# Redesigning a nanobody against a nitrite reductase subunit

The target was the small subunit of nitrite reductase (NADH) from Mycobacteriaceae.

Target sequence: MTLLNDVKTWTTACRYDFLIPNRGVGVLLPDGAQAALFRLDDGTVHAVGNIDPFSGAAVMSRGIVGDRGGRATVQSPIKKQAFALDDGTCLDDPDHSLPVYETRITPDGEVQLAS

Starting nanobody, numbered sequentially along the chain: QVQLVESGGGLVQAGGSLRLSCAVSGRISEVFSVGWFRQAPGKEREFVATIMRIDDSTLYADSVKGRFTISRDTAKNMVFLQMNSLKIEDTALYYCAVARYFTTSGYRSPSGYDYWGQGTQVTVSS

A model of the two together, with the target as the first chain:
Amino acid sequence: MTLLNDVKTWTTACRYDFLIPNRGVGVLLPDGAQAALFRLDDGTVHAVGNIDPFSGAAVMSRGIVGDRGGRATVQSPIKKQAFALDDGTCLDDPDHSLPVYETRITPDGEVQLAS
Amino acid sequence: QVQLVESGGGLVQAGGSLRLSCAVSGRISEVFSVGWFRQAPGKEREFVATIMRIDDSTLYADSVKGRFTISRDTAKNMVFLQMNSLKIEDTALYYCAVARYFTTSGYRSPSGYDYWGQGTQVTVSS
Repeated sequence: MTLLNDVKTWTTACRYDFLIPNRGVGVLLPDGAQAALFRLDDGTVHAVGNIDPFSGAAVMSRGIVGDRGGRATVQSPIKKQAFALDDGTCLDDPDHSLPVYETRITPDGEVQLAS
Repeated sequence: QVQLVESGGGLVQAGGSLRLSCAVSGRISEVFSVGWFRQAPGKEREFVATIMRIDDSTLYADSVKGRFTISRDTAKNMVFLQMNSLKIEDTALYYCAVARYFTTSGYRSPSGYDYWGQGTQVTVSS
């Protein structure tokens, strides 16, 4: 066991007021992973993997935000499968999911992602 | 360091109203959001409402939507909780809390808040 497995790296993605509700932005993390970051109408932010597992393309940041059963979702712009933003689960196919990244907003208005 | 002082609690009949106040002082630049939690005897603290400093966005627990309104007065560094249509089950010790960072996963949890007041008692009678 190493202490590095417990250490979070917080990456500043953008200013909070840069985010347009229900539109995503792409974020490149230090390890090379690509995240899709969303601000919702209620002001909360979510980050998931940007790679659509059904197409292999880095397109989830261009997905359509929606709601299914009270859960916020993002729908792939290419393959139309919807993923829950809270846990990354594909609601149309439980064998697939997106990674989920922890987010925070700093006191001075930066949106940050943990990796 | 941020300090919080709640006021405005008391005894009120069911169906009545109360307005709670939270005075926020100290390093205000460290404050992203101010929230209200409550704790009934024998229960854990539960989320009531929060307001974000940057744009006054508000979030509410389902149990209080439509009855409670959180607001703030920036000039006075005050946050208010207007509680209308009070029910016996709203009886609790109400806490004001400050989060330095706002997280989607943490805003409903006491662990998402860094500084706490001492609480003000609200008692709703029939």

Every structure and effect on binding described here is a model's prediction, plausible but never measured.

## CDR3 along the target's E102 to P107 stretch

The first variant carried T103R in CDR3, and computed binding stayed about level. The binder's threonine had rested against target R104. Arginine formed a salt bridge with target E102 but also brought its positive charge near R104, so attraction and repulsion may have cancelled. The starting design was kept.

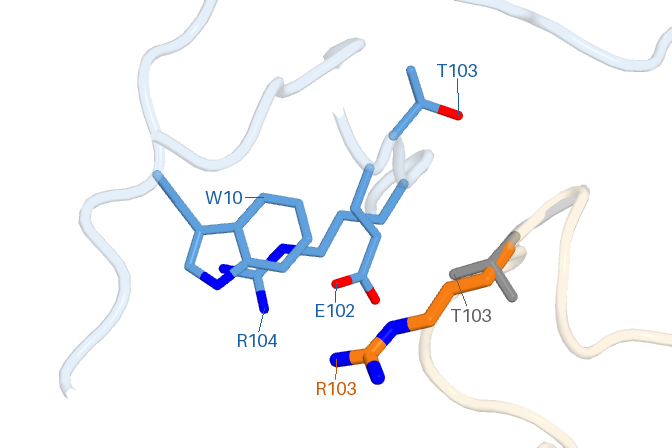
T103R near target W10, E102, T103 and R104, with the old side chain in gray, the new one in orange and target residues in blue. Here and below, any dashes link polar atoms that lie close in one sampled model; a bond that most other predictions lack is treated as absent in the text.

R100T, also in CDR3, was computed to be unfavorable and was dropped. The arginine had grazed target I105, T106 and P107, whereas the shorter threonine only brushed P107. Such faint contacts explain little, though the long side chain may have helped to shape the loop.

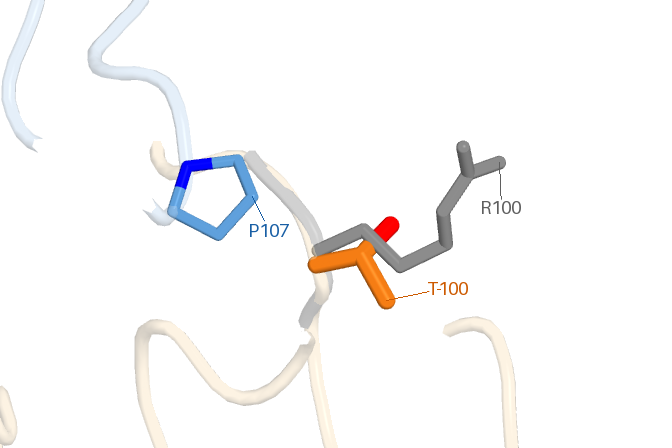
R100T, shown with target P107.

## CDR2 near target Y16 and D42

With S57N in CDR2 and S109R in CDR3, computed binding went up sharply. Binder S57 had hardly reached target D42. Asparagine, longer and tipped with an amide, hydrogen-bonded to target Y16 and lay against D42 and G43, while binder F32 lost its contact with target P107. Binder position 109 had no lasting contact before or after. The contacts point toward N57, but neither change was made alone. S57N/S109R became the best design so far.

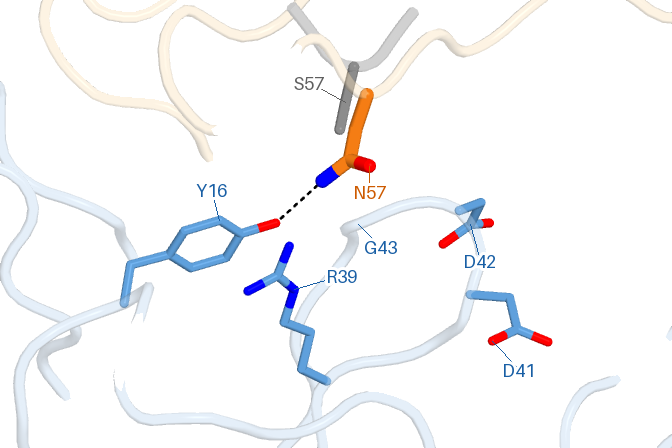
S57N among target Y16, R39, D41, D42 and G43.

The modelled interface deteriorated when N57L was added to that design. Leucine is about the size of asparagine, but its side chain cannot form hydrogen bonds, and it only skimmed target Y16, R39, D42 and G43. This largely polar patch appeared to prefer the amide, and N57 stayed.

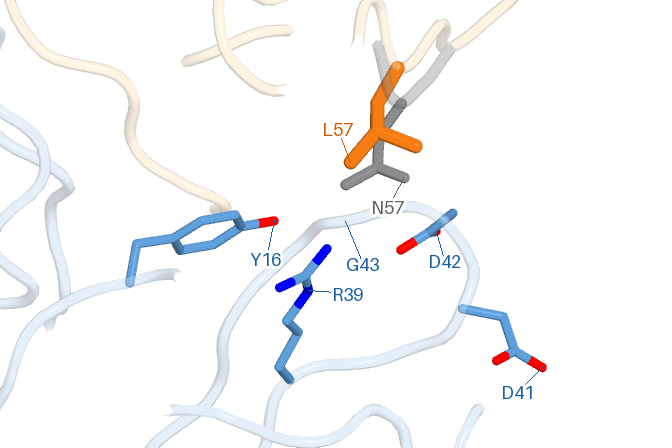
N57L among target Y16, R39, D41, D42 and G43.

## CDR1 at the rim

S29F in CDR1 was computed to be roughly neutral. Serine had made only glancing contact with target P107, and the much larger phenylalanine did no more, presumably because the position lay too far out to bury a ring. The change was not kept.

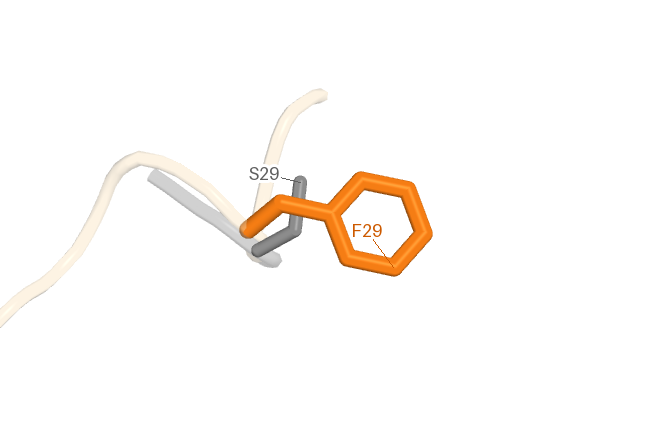
S29F, with no target residue near enough to be drawn.

Next door, I28T left computed binding essentially unchanged and was also set aside. Neither the hydrophobic isoleucine nor the more polar threonine held any consistent contact with the target.

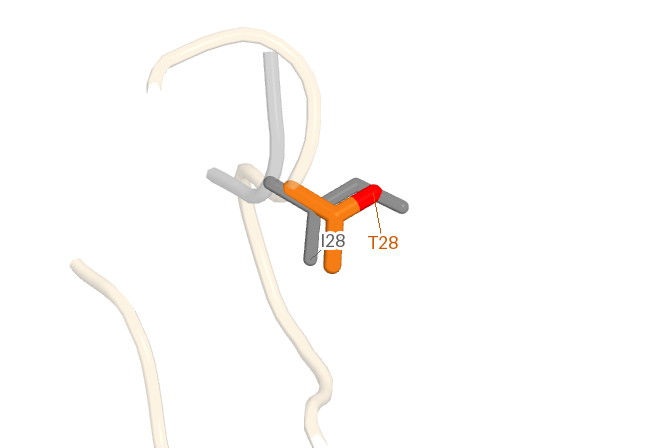
I28T, with no target residue within drawing range.

## The loops around target T44, E102 and I105

The modelled interface improved with G106L in CDR3. Glycine had made no stable target contact, and leucine merely brushed target E102, but other contacts shifted. Binder T104 gained hydrogen bonds to target T103, including one between backbones, and binder M52 met target T44 as T104 left it. Binder N57 lost its hydrogen bond to target Y16. Replacing a flexible glycine may have settled the loop against the target strand. L106 was carried forward in the best design so far.

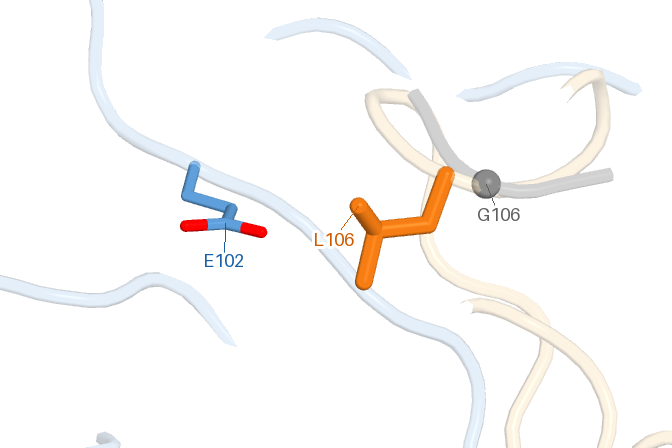
G106L beside target E102.

L59I in CDR2 made little difference to computed binding. Leucine had leaned on target D42 and T44, while isoleucine, which branches closer to the backbone, kept only D42. The contact with T44 seemed dispensable from this position, but nothing was gained and L59 remained.

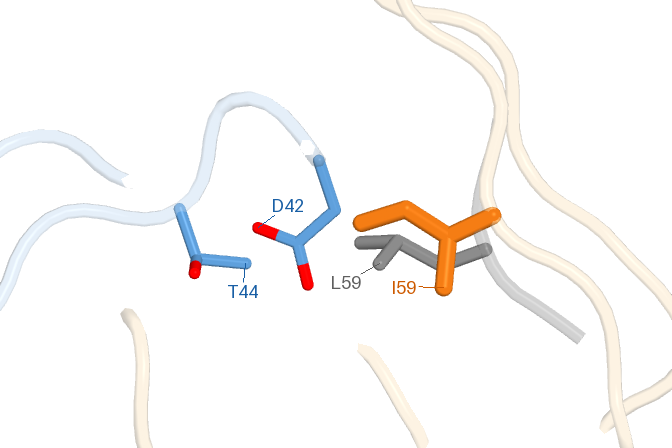
L59I with target D42 and T44.

The CDR3 pair F102Y/S105K was computed to be strongly unfavorable. Tyrosine kept the phenylalanine's contacts with target T44 and I105, including the backbone hydrogen bond to I105. Lysine lay against target E102 without forming a salt bridge, where serine had made a hydrogen bond. Elsewhere, binder M52 left target T44, binder N57 traded its packing against target D42 and G43 for the bond to Y16, and binder F32 regained target P107. This variant alone could not apportion the loss, and both changes were discarded.

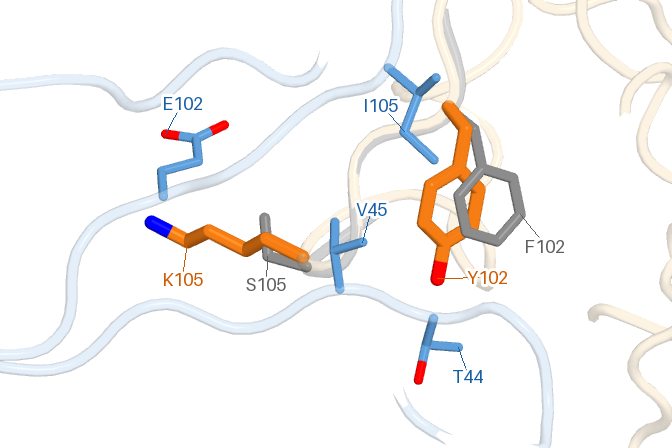
F102Y/S105K with target T44, V45, E102 and I105.

Computed binding held steady with F32Y in CDR1. Phenylalanine had touched target I105, and tyrosine reached both I105 and P107. The wider contact brought no evident benefit, so the best design so far was unchanged.

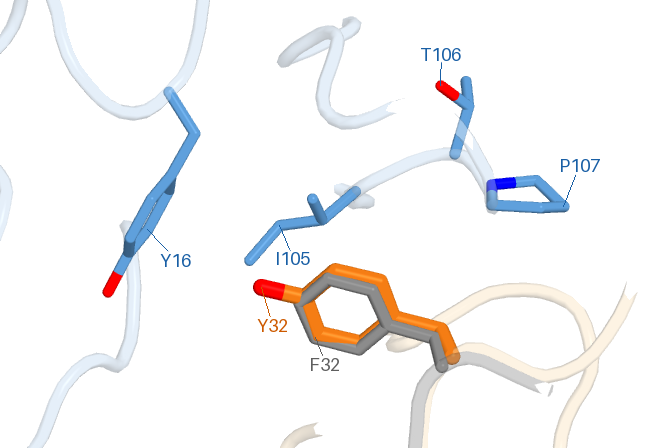
F32Y near target Y16, I105, T106 and P107.

When F102Y was made alone, computed binding went down steeply. The ring still sat against target T44 and I105 with the backbone bond intact. However, binder T103 came away from target R104 and binder Y107 from target T44, while binder N57 recovered its bond to target Y16. The added hydroxyl may have been hard to accommodate in a snug site, displacing its neighbors. F102Y was rejected, having produced a large predicted loss without S105K.

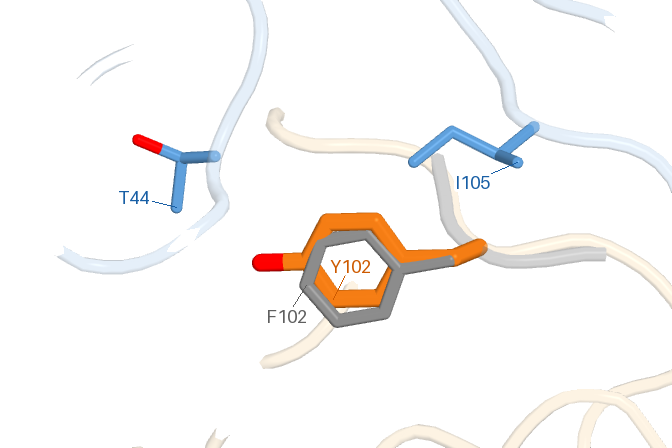
F102Y against target T44 and I105.

R53K/T104S, spanning CDR2 and CDR3, made the modelled interface deteriorate. Lysine preserved the arginine's hydrogen bond to the backbone of target P107. Serine kept the threonine's bond to the backbone of target V45 but lost those to target T103. Binder T103, S105 and Y107 also let go of target R104, E102 and T44, respectively. Threonine's methyl group may have braced CDR3, although a contribution from R53K could not be excluded. Neither change was kept.

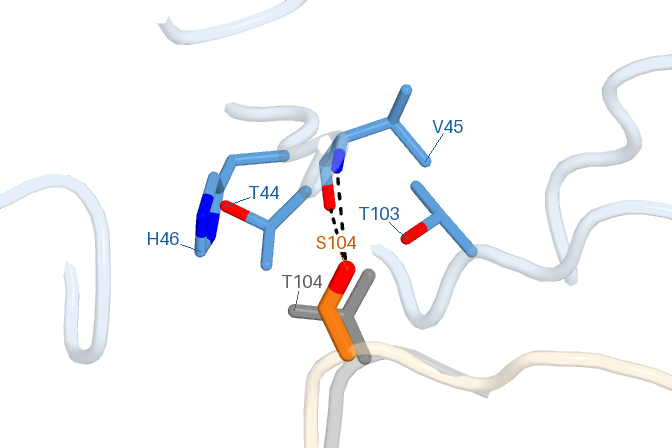
T104S with target T44, V45, H46 and T103.

F102L was computed to be unfavorable. Leucine retained the backbone hydrogen bond to target I105 but lost the ring's packing against T44 and I105, suggesting that it was too small to fill the site. Contacts gained by binder F32, N57 and S105, with target P107, Y16 and E102 respectively, apparently did not compensate. F102 stayed.

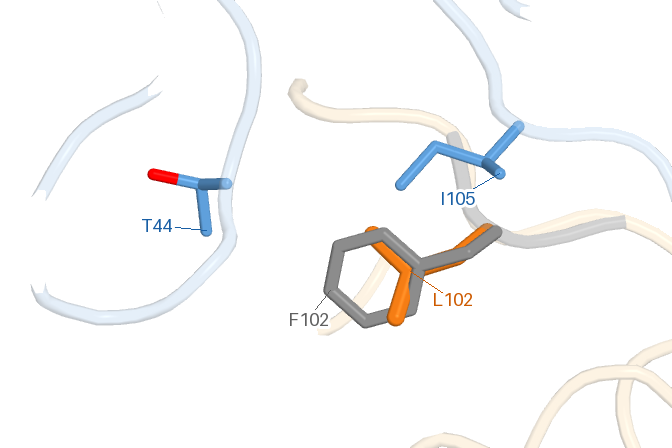
F102L beside target T44 and I105.

The modelled interface was much the same after Y101F in CDR3. Either ring lay across target R104, T106 and P107, which suggested that the hydroxyl contributed little here. The best design so far retained Y101.

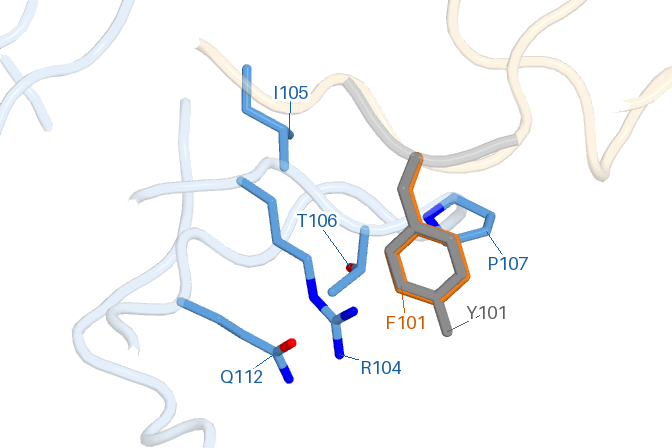
Y101F with target R104, I105, T106, P107 and Q112.

Computed binding went far down with D55N/F102W. In CDR2, removing the negative charge cost the salt bridge with target R39, leaving asparagine in loose contact with Y16, D17 and R39. Tryptophan preserved the contacts with target T44 and I105, but binder M52 left T44 and binder N57 left target D42 and G43, while binder F32 picked up target P107. The lost charge, the bulkier ring or both could have been responsible, and the pair was dropped.

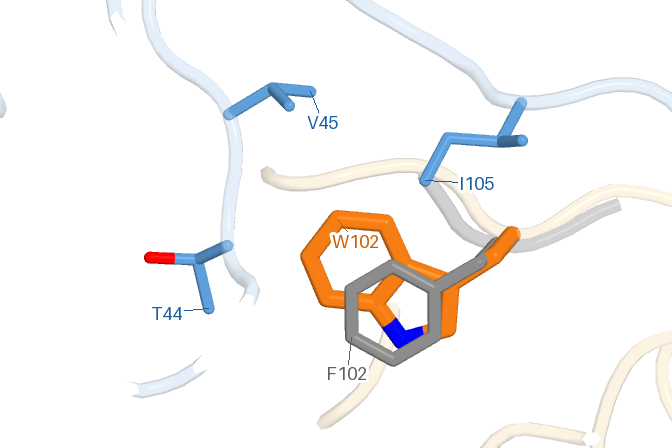
F102W with target T44, V45 and I105.

F32A in CDR1 was computed to be favorable. Alanine touched target P107 where phenylalanine had touched I105, and CDR2 rearranged its contacts. Binder M52 moved from target G43 and T44 to Y16, binder I54 reached target G109, and binder N57 hydrogen-bonded to the backbone of target D42. Binder R53 gave up its bond to target P107. Removing the ring, which F32Y had preserved, may have given the loops room to settle differently. The change was kept.

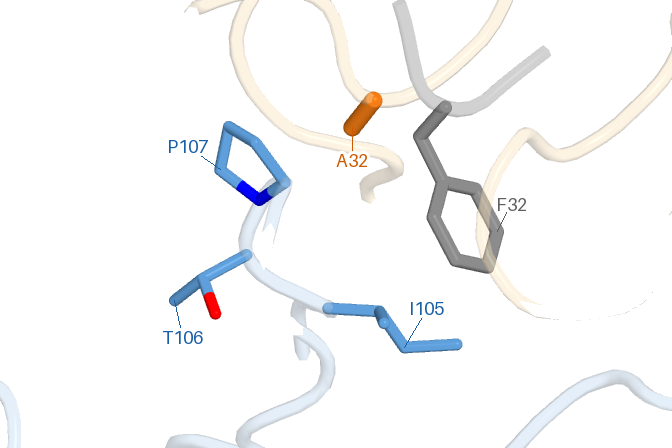
F32A near target I105, T106 and P107.

## The interface as a whole

The best design overall carried F32A/S57N/G106L/S109R. Its computed binding was far above that of the starting nanobody, and its interface was predicted with confidence.

Final sequence: QVQLVESGGGLVQAGGSLRLSCAVSGRISEVASVGWFRQAPGKEREFVATIMRIDDNTLYADSVKGRFTISRDTAKNMVFLQMNSLKIEDTALYYCAVARYFTTSLYRRPSGYDYWGQGTQVTVSS

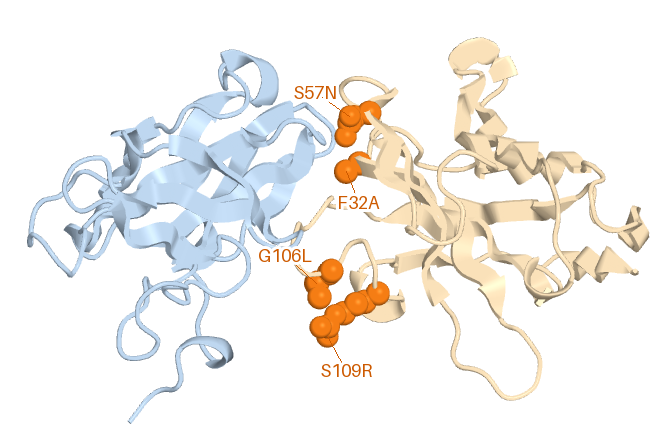
The final complex, with the target in pale blue, the binder in pale orange and the side chains that differ from the start as orange spheres.

The predictions favored a CDR3 that combined aromatic packing with hydrogen bonds to the target's strands. Binder position 102 did best with phenylalanine against target T44 and I105, while position 101 accepted either tyrosine or phenylalanine over target R104 and T106. Binder T104 bonded to target V45 and T103, binder Y107 covered target T44, and leucine was preferred to glycine at binder position 106.

In CDR2, the favored design placed an acidic D55 opposite target R39 and a polar N57 beside target D42. Hydrophobic M52 and I54 lay against target Y16, and binder L59 against target D42 and T44. In CDR1, a small side chain at position 32 did better than an aromatic one.

The predictions argued against tyrosine or leucine at binder position 102, leucine at 57 and threonine at 100. D55N/F102W and R53K/T104S were also disfavored, though only tested as pairs. The changes at the outer edge of CDR1 offered no computed gain, and neither did an arginine placed near both target E102 and R104.